Designing a minibinder against a Pseudomonas putative zinc- or iron-chelating domain-containing protein

Target sequence: MSGLALIPVAQIEALQDDVIVQGGRNKRAMFDAAPWLADLDQEVFSAAQQPGSQRAKYNRLKKLADRVSAAAEPHVACRKGCSECCNIAVVITSFEAELIGEVIRKKPLKVGVRHDDLSLREKYFGQPCTFLRNGMCSIYADRPLACRTHFNLSDTSLFCSTEIPPEDSRVPNLDFRAFWASYGIAFYDAPRADIREFFPGKG

Starting binder sequence: MEETITFRFYDSKEGEYVEATLSKSNFEKLQSLLYERAYEFIKKNGDKDILFYDPDIPDEANDLLAKILKEIEEE

Predicted structure:
Amino acid sequence: MSGLALIPVAQIEALQDDVIVQGGRNKRAMFDAAPWLADLDQEVFSAAQQPGSQRAKYNRLKKLADRVSAAAEPHVACRKGCSECCNIAVVITSFEAELIGEVIRKKPLKVGVRHDDLSLREKYFGQPCTFLRNGMCSIYADRPLACRTHFNLSDTSLFCSTEIPPEDSRVPNLDFRAFWASYGIAFYDAPRADIREFFPGKG
Amino acid sequence: MEETITFRFYDSKEGEYVEATLSKSNFEKLQSLLYERAYEFIKKNGDKDILFYDPDIPDEANDLLAKILKEIEEE
Repeated sequence: MSGLALIPVAQIEALQDDVIVQGGRNKRAMFDAAPWLADLDQEVFSAAQQPGSQRAKYNRLKKLADRVSAAAEPHVACRKGCSECCNIAVVITSFEAELIGEVIRKKPLKVGVRHDDLSLREKYFGQPCTFLRNGMCSIYADRPLACRTHFNLSDTSLFCSTEIPPEDSRVPNLDFRAFWASYGIAFYDAPRADIREFFPGKG
Repeated sequence: MEETITFRFYDSKEGEYVEATLSKSNFEKLQSLLYERAYEFIKKNGDKDILFYDPDIPDEANDLLAKILKEIEEE
């Protein structure tokens, strides 16, 4: 339990305002240090449109996500060992599930009708990911794109806690709309679901 | 002997995966239109402070695909 439930309402609202200001400041510092980020949307659209296998397209997008993560590292509240985002929905495609299955030597379950992302977020909020083991991700090197694009650009991890209702949480991130649109277009024929629906547990 | 591409995509309005077949050139046109529409959406909405929980962009891509595919079939 963080201390948030014991904080007066007005102080909670001030903390919310603080992290939004911090997010803007840290984003500016990040872009100043890594000016190529101004072209990120164009690079993502280009990476997804280049010819190649789906694995090649996926690897290009993964490389971009990792490059952004490297640029973000000095400016985020996220640190090694932080696992709060392993307790929210992790939406992946069947393509990513197959890649993970290769690594762990386990066939992912088939998913049929696609669930909308909002219903998955509601269903899995506060529930640990299949691969969260002893506070750490057991497939960290092979994390899906969702886990490679989740940043907290504030100075604090306070709002990452799932003990805070989603409507009160403020976790500033980069604008990944181009990234997700590009991924969705390139992988339009791959069903999407939460990672727990592909791998429900007992690894 | 025109080369064709058969693909499946999720149609959220129908609640199911549907199959479509297009010539290679029409498939390339479809992909170009999808990227153009995504680019226009992002440009129109500017550089907002968007939290990680904007979950509908993948759904929007599939819905846009279904809409554009219908437009192509009706022409």

Every structure here is computed, and every gain, loss or tie is a prediction rather than a measurement.

1. Y10→W/Y17→F/Y35→T is predicted to destabilize the complex relative to the starting binder, our first template. The changes enlarge one strand aromatic, remove another's hydroxyl and shorten a side chain on helix 1. Neither binder docks reliably, so contacts offer no explanation.

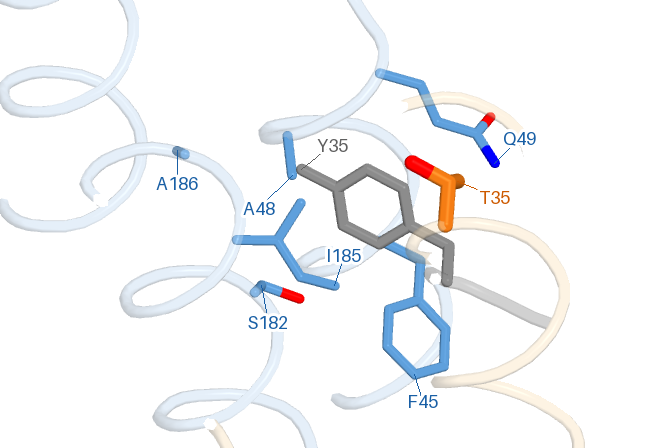
Y35→T near target F45, A48, Q49 and I185, with the old side chain gray, the new one orange and target residues blue. The close-ups each come from a single predicted structure, whose polar contacts are dashed; the text counts only contacts that most of the models share.

2. Y10→D/D47→N/A61→L leaves predicted stability about the same. This design does adopt a defined pose: D10 lies against target R114, loop residue N47 grazes target D175 and R177, and L61 on helix 2 meets target A181. The template stays.

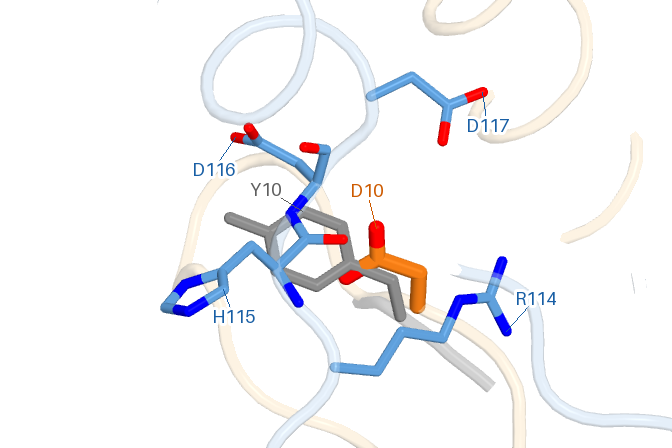
Y10→D near target R114, H115 and D117, with the old binder overlaid on the new pose.

3. Y10→W/Y35→L/D47→A is predicted to destabilize the complex. Like design 1, it installs W10 and removes the ring at 35, but with the placement uncertain, neither can be singled out.

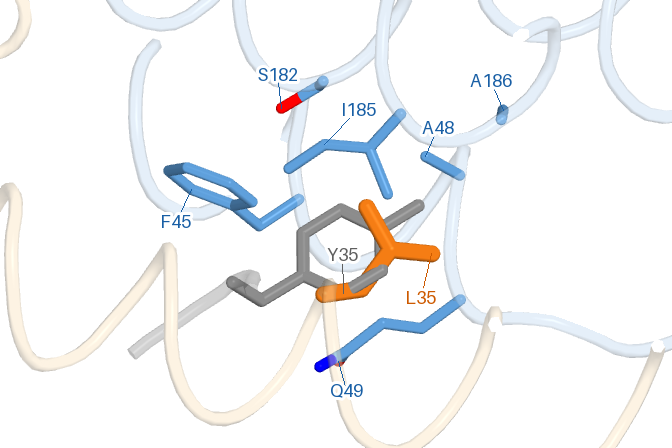
Y35→L near target F45, A48, Q49 and I185.

4. Y35→W makes little predicted difference and is not kept. A larger aromatic seems tolerable here, although the binder still has no dependable pose.

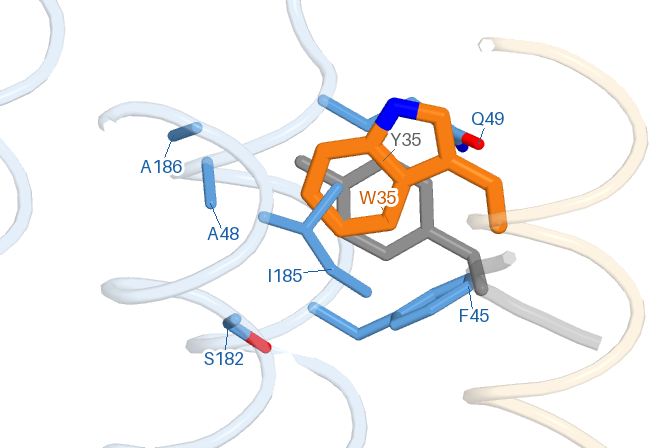
Y35→W near target F45, A48, Q49 and I185.

5. Y39→K/D47→E is predicted to stabilize the complex and becomes the template. The binder now settles, with K39 on helix 1 against target F45 and E47 just brushing target D175. Lysine's long hydrocarbon stem may suit the phenyl ring, but the two changes are not tested apart.

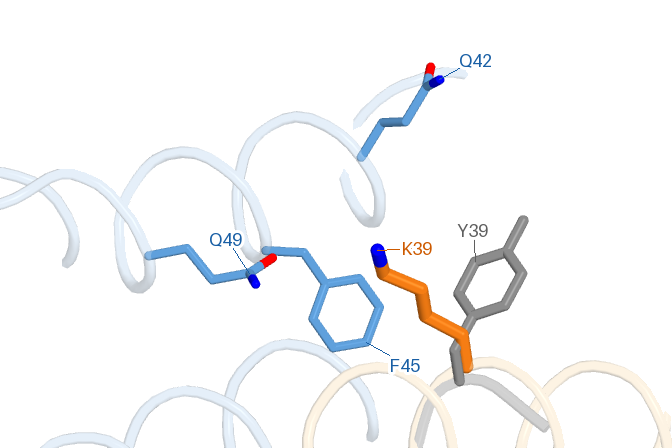
Y39→K near target Q42, F45 and Q49.

6. Y35→N/I50→V is predicted to destabilize the complex severely. In the template, Y35 covers target F45, A48, Q49, S182 and I185, while loop residue I50 touches target D175. Afterward no reliable pose remains. A small amide is probably a poor cover for that largely nonpolar patch, though V50 may contribute.

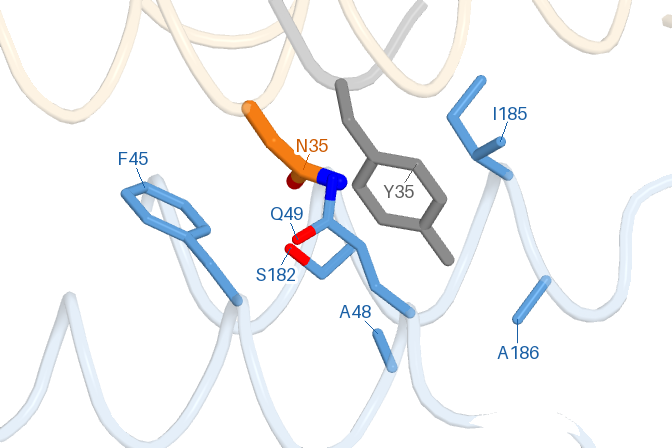
Y35→N near target F45, A48, Q49, S182 and I185.

7. D54→Q/P58→L/A61→V, all on helix 2, is predicted to stabilize the complex greatly, and all three carry forward. D54 has no steady partner, whereas Q54 hydrogen-bonds to the backbone of target L174 and F176. L58 trades proline's contact with target D117 for W180 while keeping R192, and V61 extends from target A181 to G184 and I185. The pose shifts, and binder Y17 gains a hydrogen bond to the target A190 backbone. Fuller nonpolar coverage and an amide able to donate hydrogen bonds plausibly share the credit.

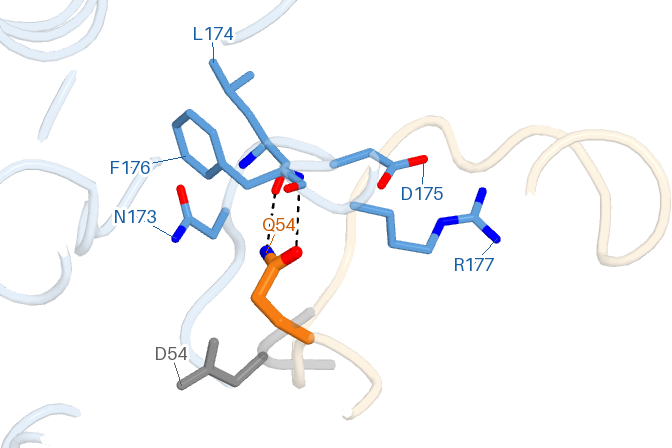
D54→Q near target L174, D175 and F176, with the old binder overlaid on the new pose.

8. I42→L has essentially no effect on predicted stability, so isoleucine stays. Both isomers rest on target R177 and A178 from helix 1. Leucine also reaches target F45, with no evident benefit.

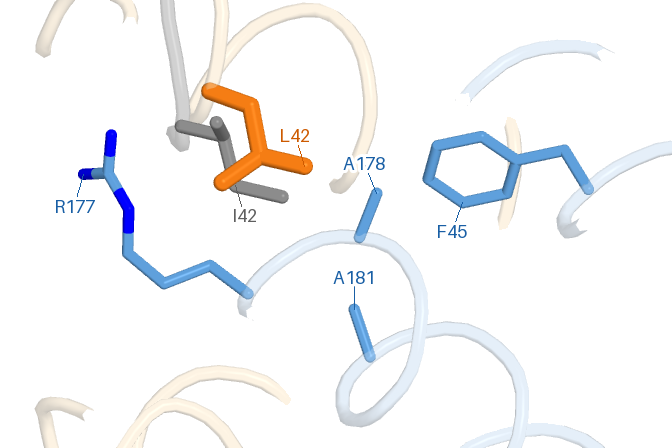
I42→L near target F45, R177 and A178.

9. With R8→Y/L58→V/N62→S, the complex is predicted to be heavily destabilized. Strand position 8 only skims target Y188 and D189 either way, V58 still meets target W180 and R192, and S62 loses asparagine's faint contact with target R114 and R192. These modest differences explain little. Losses elsewhere may matter more: the hydrogen bonds from binder Y17 and Y35 to the target backbone, and binder D49's salt bridge to target K27.

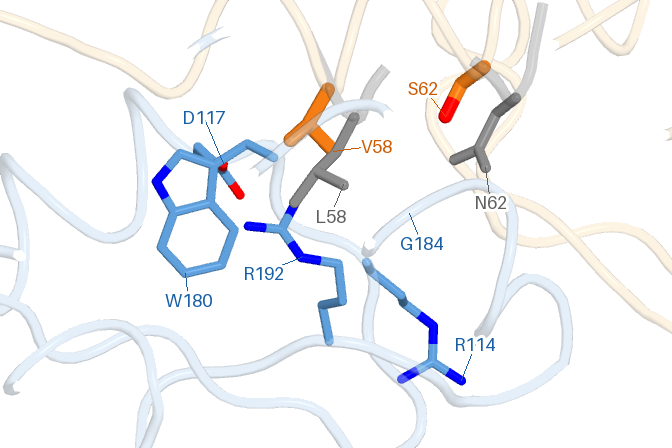
L58→V and N62→S near target R114, W180 and R192.

10. L34→I is predicted to destabilize the complex. Either helix 1 side chain touches target I185, but binder L65 loses target Y188, K48 loses target D175, and D59 loses its salt bridge to target R192. Branching next to the backbone may suit the helix less well and nudge the surrounding interface.

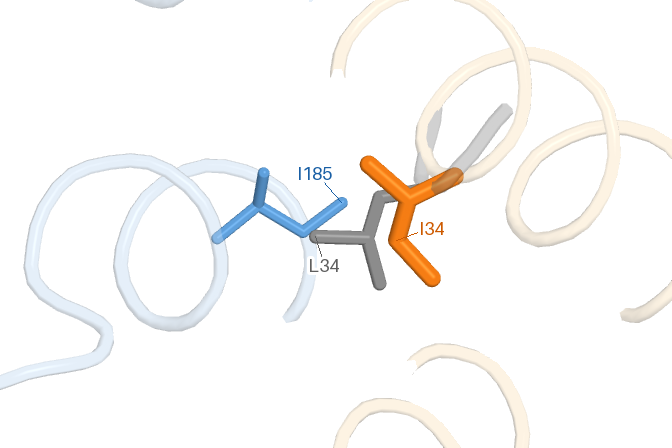
L34→I beside target I185.

11. For L58→S, predicted stability is roughly unchanged, and leucine is retained. Serine gives up packing against target W180 but hydrogen-bonds to target R114 and R192, while binder D56 forms a salt bridge to R192 and D59 loses one. Polar contacts seem able to replace nonpolar ones here.

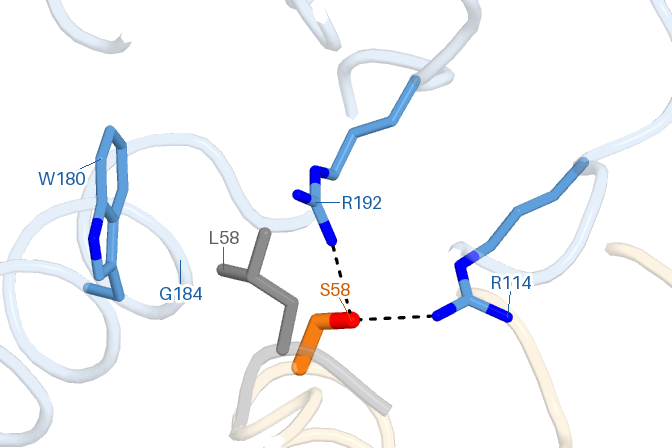
L58→S near target R114, W180 and R192.

12. R8→L/Y10→F/I42→V is predicted to destabilize the complex sharply. Each position keeps its partners, including target R114 for F10 and target R177 and A178 for V42, so the cause is unclear. Elsewhere, binder Y17 loses its bond to target A190, L65 leaves target Y188, and D59 comes close to the like-charged target D117.

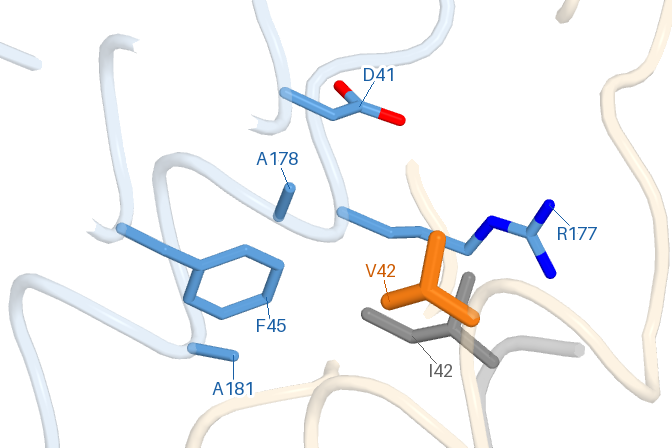
I42→V near target F45, R177 and A178.

13. I57→Q/L58→F brings a large predicted destabilization. I57 on helix 2 rests on target W180 and A181; in a shifted pose, Q57 leaves A181 and hydrogen-bonds to the backbone of target L174 and F176, Q54's partners in the template. F58 keeps target W180 but loses R192, and the bonds from binder Y17 and Y35 to the target backbone disappear. The new hydrogen bonds apparently cannot pay for the rearrangement.

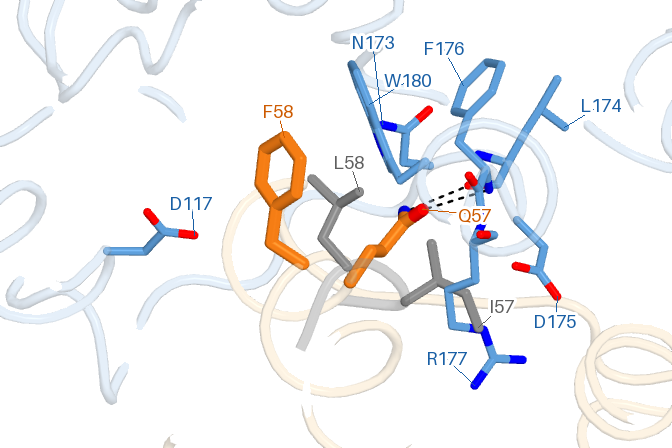
I57→Q and L58→F near target L174, F176 and W180, with the old binder overlaid on the new pose.

14. I42→V/L51→P is about neutral for predicted stability and is set aside. V42 keeps target R177 but loses A178. In the loop, proline has no backbone NH and gives up L51's backbone hydrogen bond with target N173 and contact with D175. New contacts, such as binder Y17 with target V113, may compensate. This suggests V42 alone does not account for design 12.

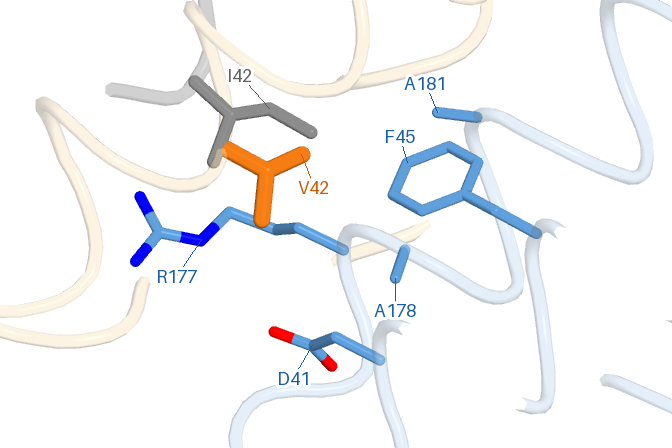
I42→V near target R177, A178 and A181.

15. Y10→A/G46→W/L51→K is predicted to destabilize the complex substantially. A10 scarcely reaches target R114, where tyrosine packs. Loop residue G46 hydrogen-bonds through its backbone to target R177, which W46 merely grazes, and K51 holds none of leucine's contacts. The loop may need glycine's flexibility, but this design cannot separate that from the other losses.

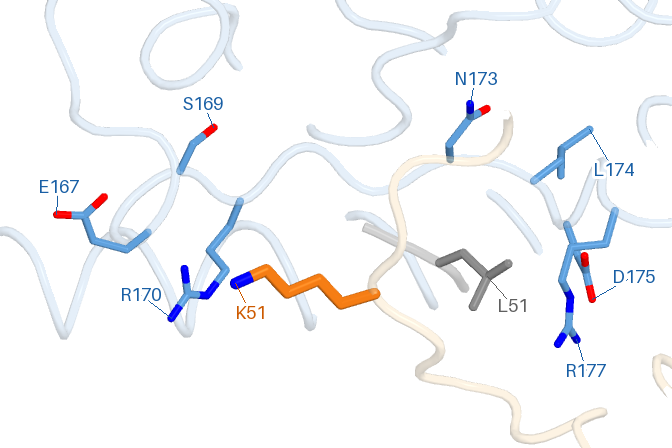
L51→K near target R170, N173, D175 and R177.

16. D59→N is predicted to stabilize the complex and becomes the template. On helix 2, D59 forms salt bridges with target R114 and R192, whereas N59 hydrogen-bonds to target D117 and R192. Binder Y10 and Y17 also gain contact with target H115. A neutral amide probably suits this mixed-charge patch because it can pair with both an acid and a base.

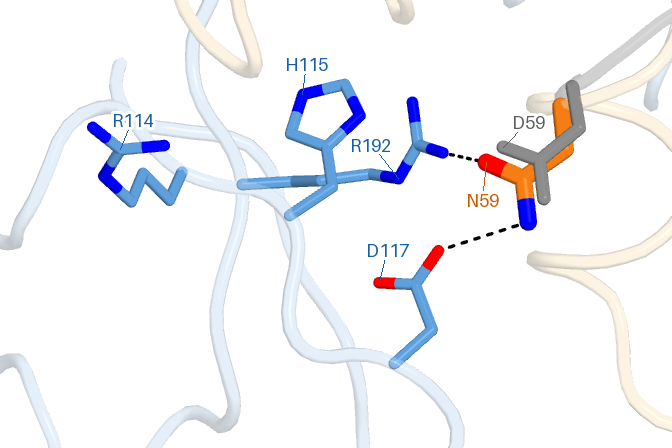
D59→N near target R114, H115, D117 and R192.

Design 16 is the best overall, carrying Y39→K/D47→E/D54→Q/P58→L/D59→N/A61→V. It has a confidently modelled interface and is predicted to form a far more stable complex than the starting binder.

Final sequence: MEETITFRFYDSKEGEYVEATLSKSNFEKLQSLLYERAKEFIKKNGEKDILFYQPDILNEVNDLLAKILKEIEEE

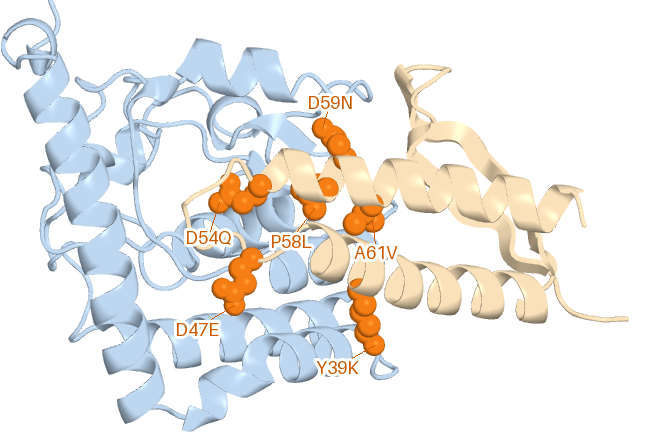
The final complex, with the target pale blue, the binder pale orange and side chains that differ from the start as orange spheres.

The predictions favor nonpolar coverage of the target helix bearing W180, A181 and I185, supplied by binder L34, F52, I57 and V61, with F7, F27 and L65 against target Y188. They favor an aromatic at binder 35 over target F45, A48 and Q49, flanked by K39, and isoleucine or leucine at 42. Position 58 accepts leucine or serine, while 59 does better as a neutral amide between target D117 and R192. Q54 arrives with a large gain, though in the final model it rests on target W180 instead of bonding to the backbone.

Around this core, the models support keeping binder Y10 and Y17 against target H115, G46 beside target R177, and D49 paired with target K27. They argue against isoleucine at 34 and, less firmly because other changes come along, against removing the ring at 35, making 57 polar or putting bulk at 46.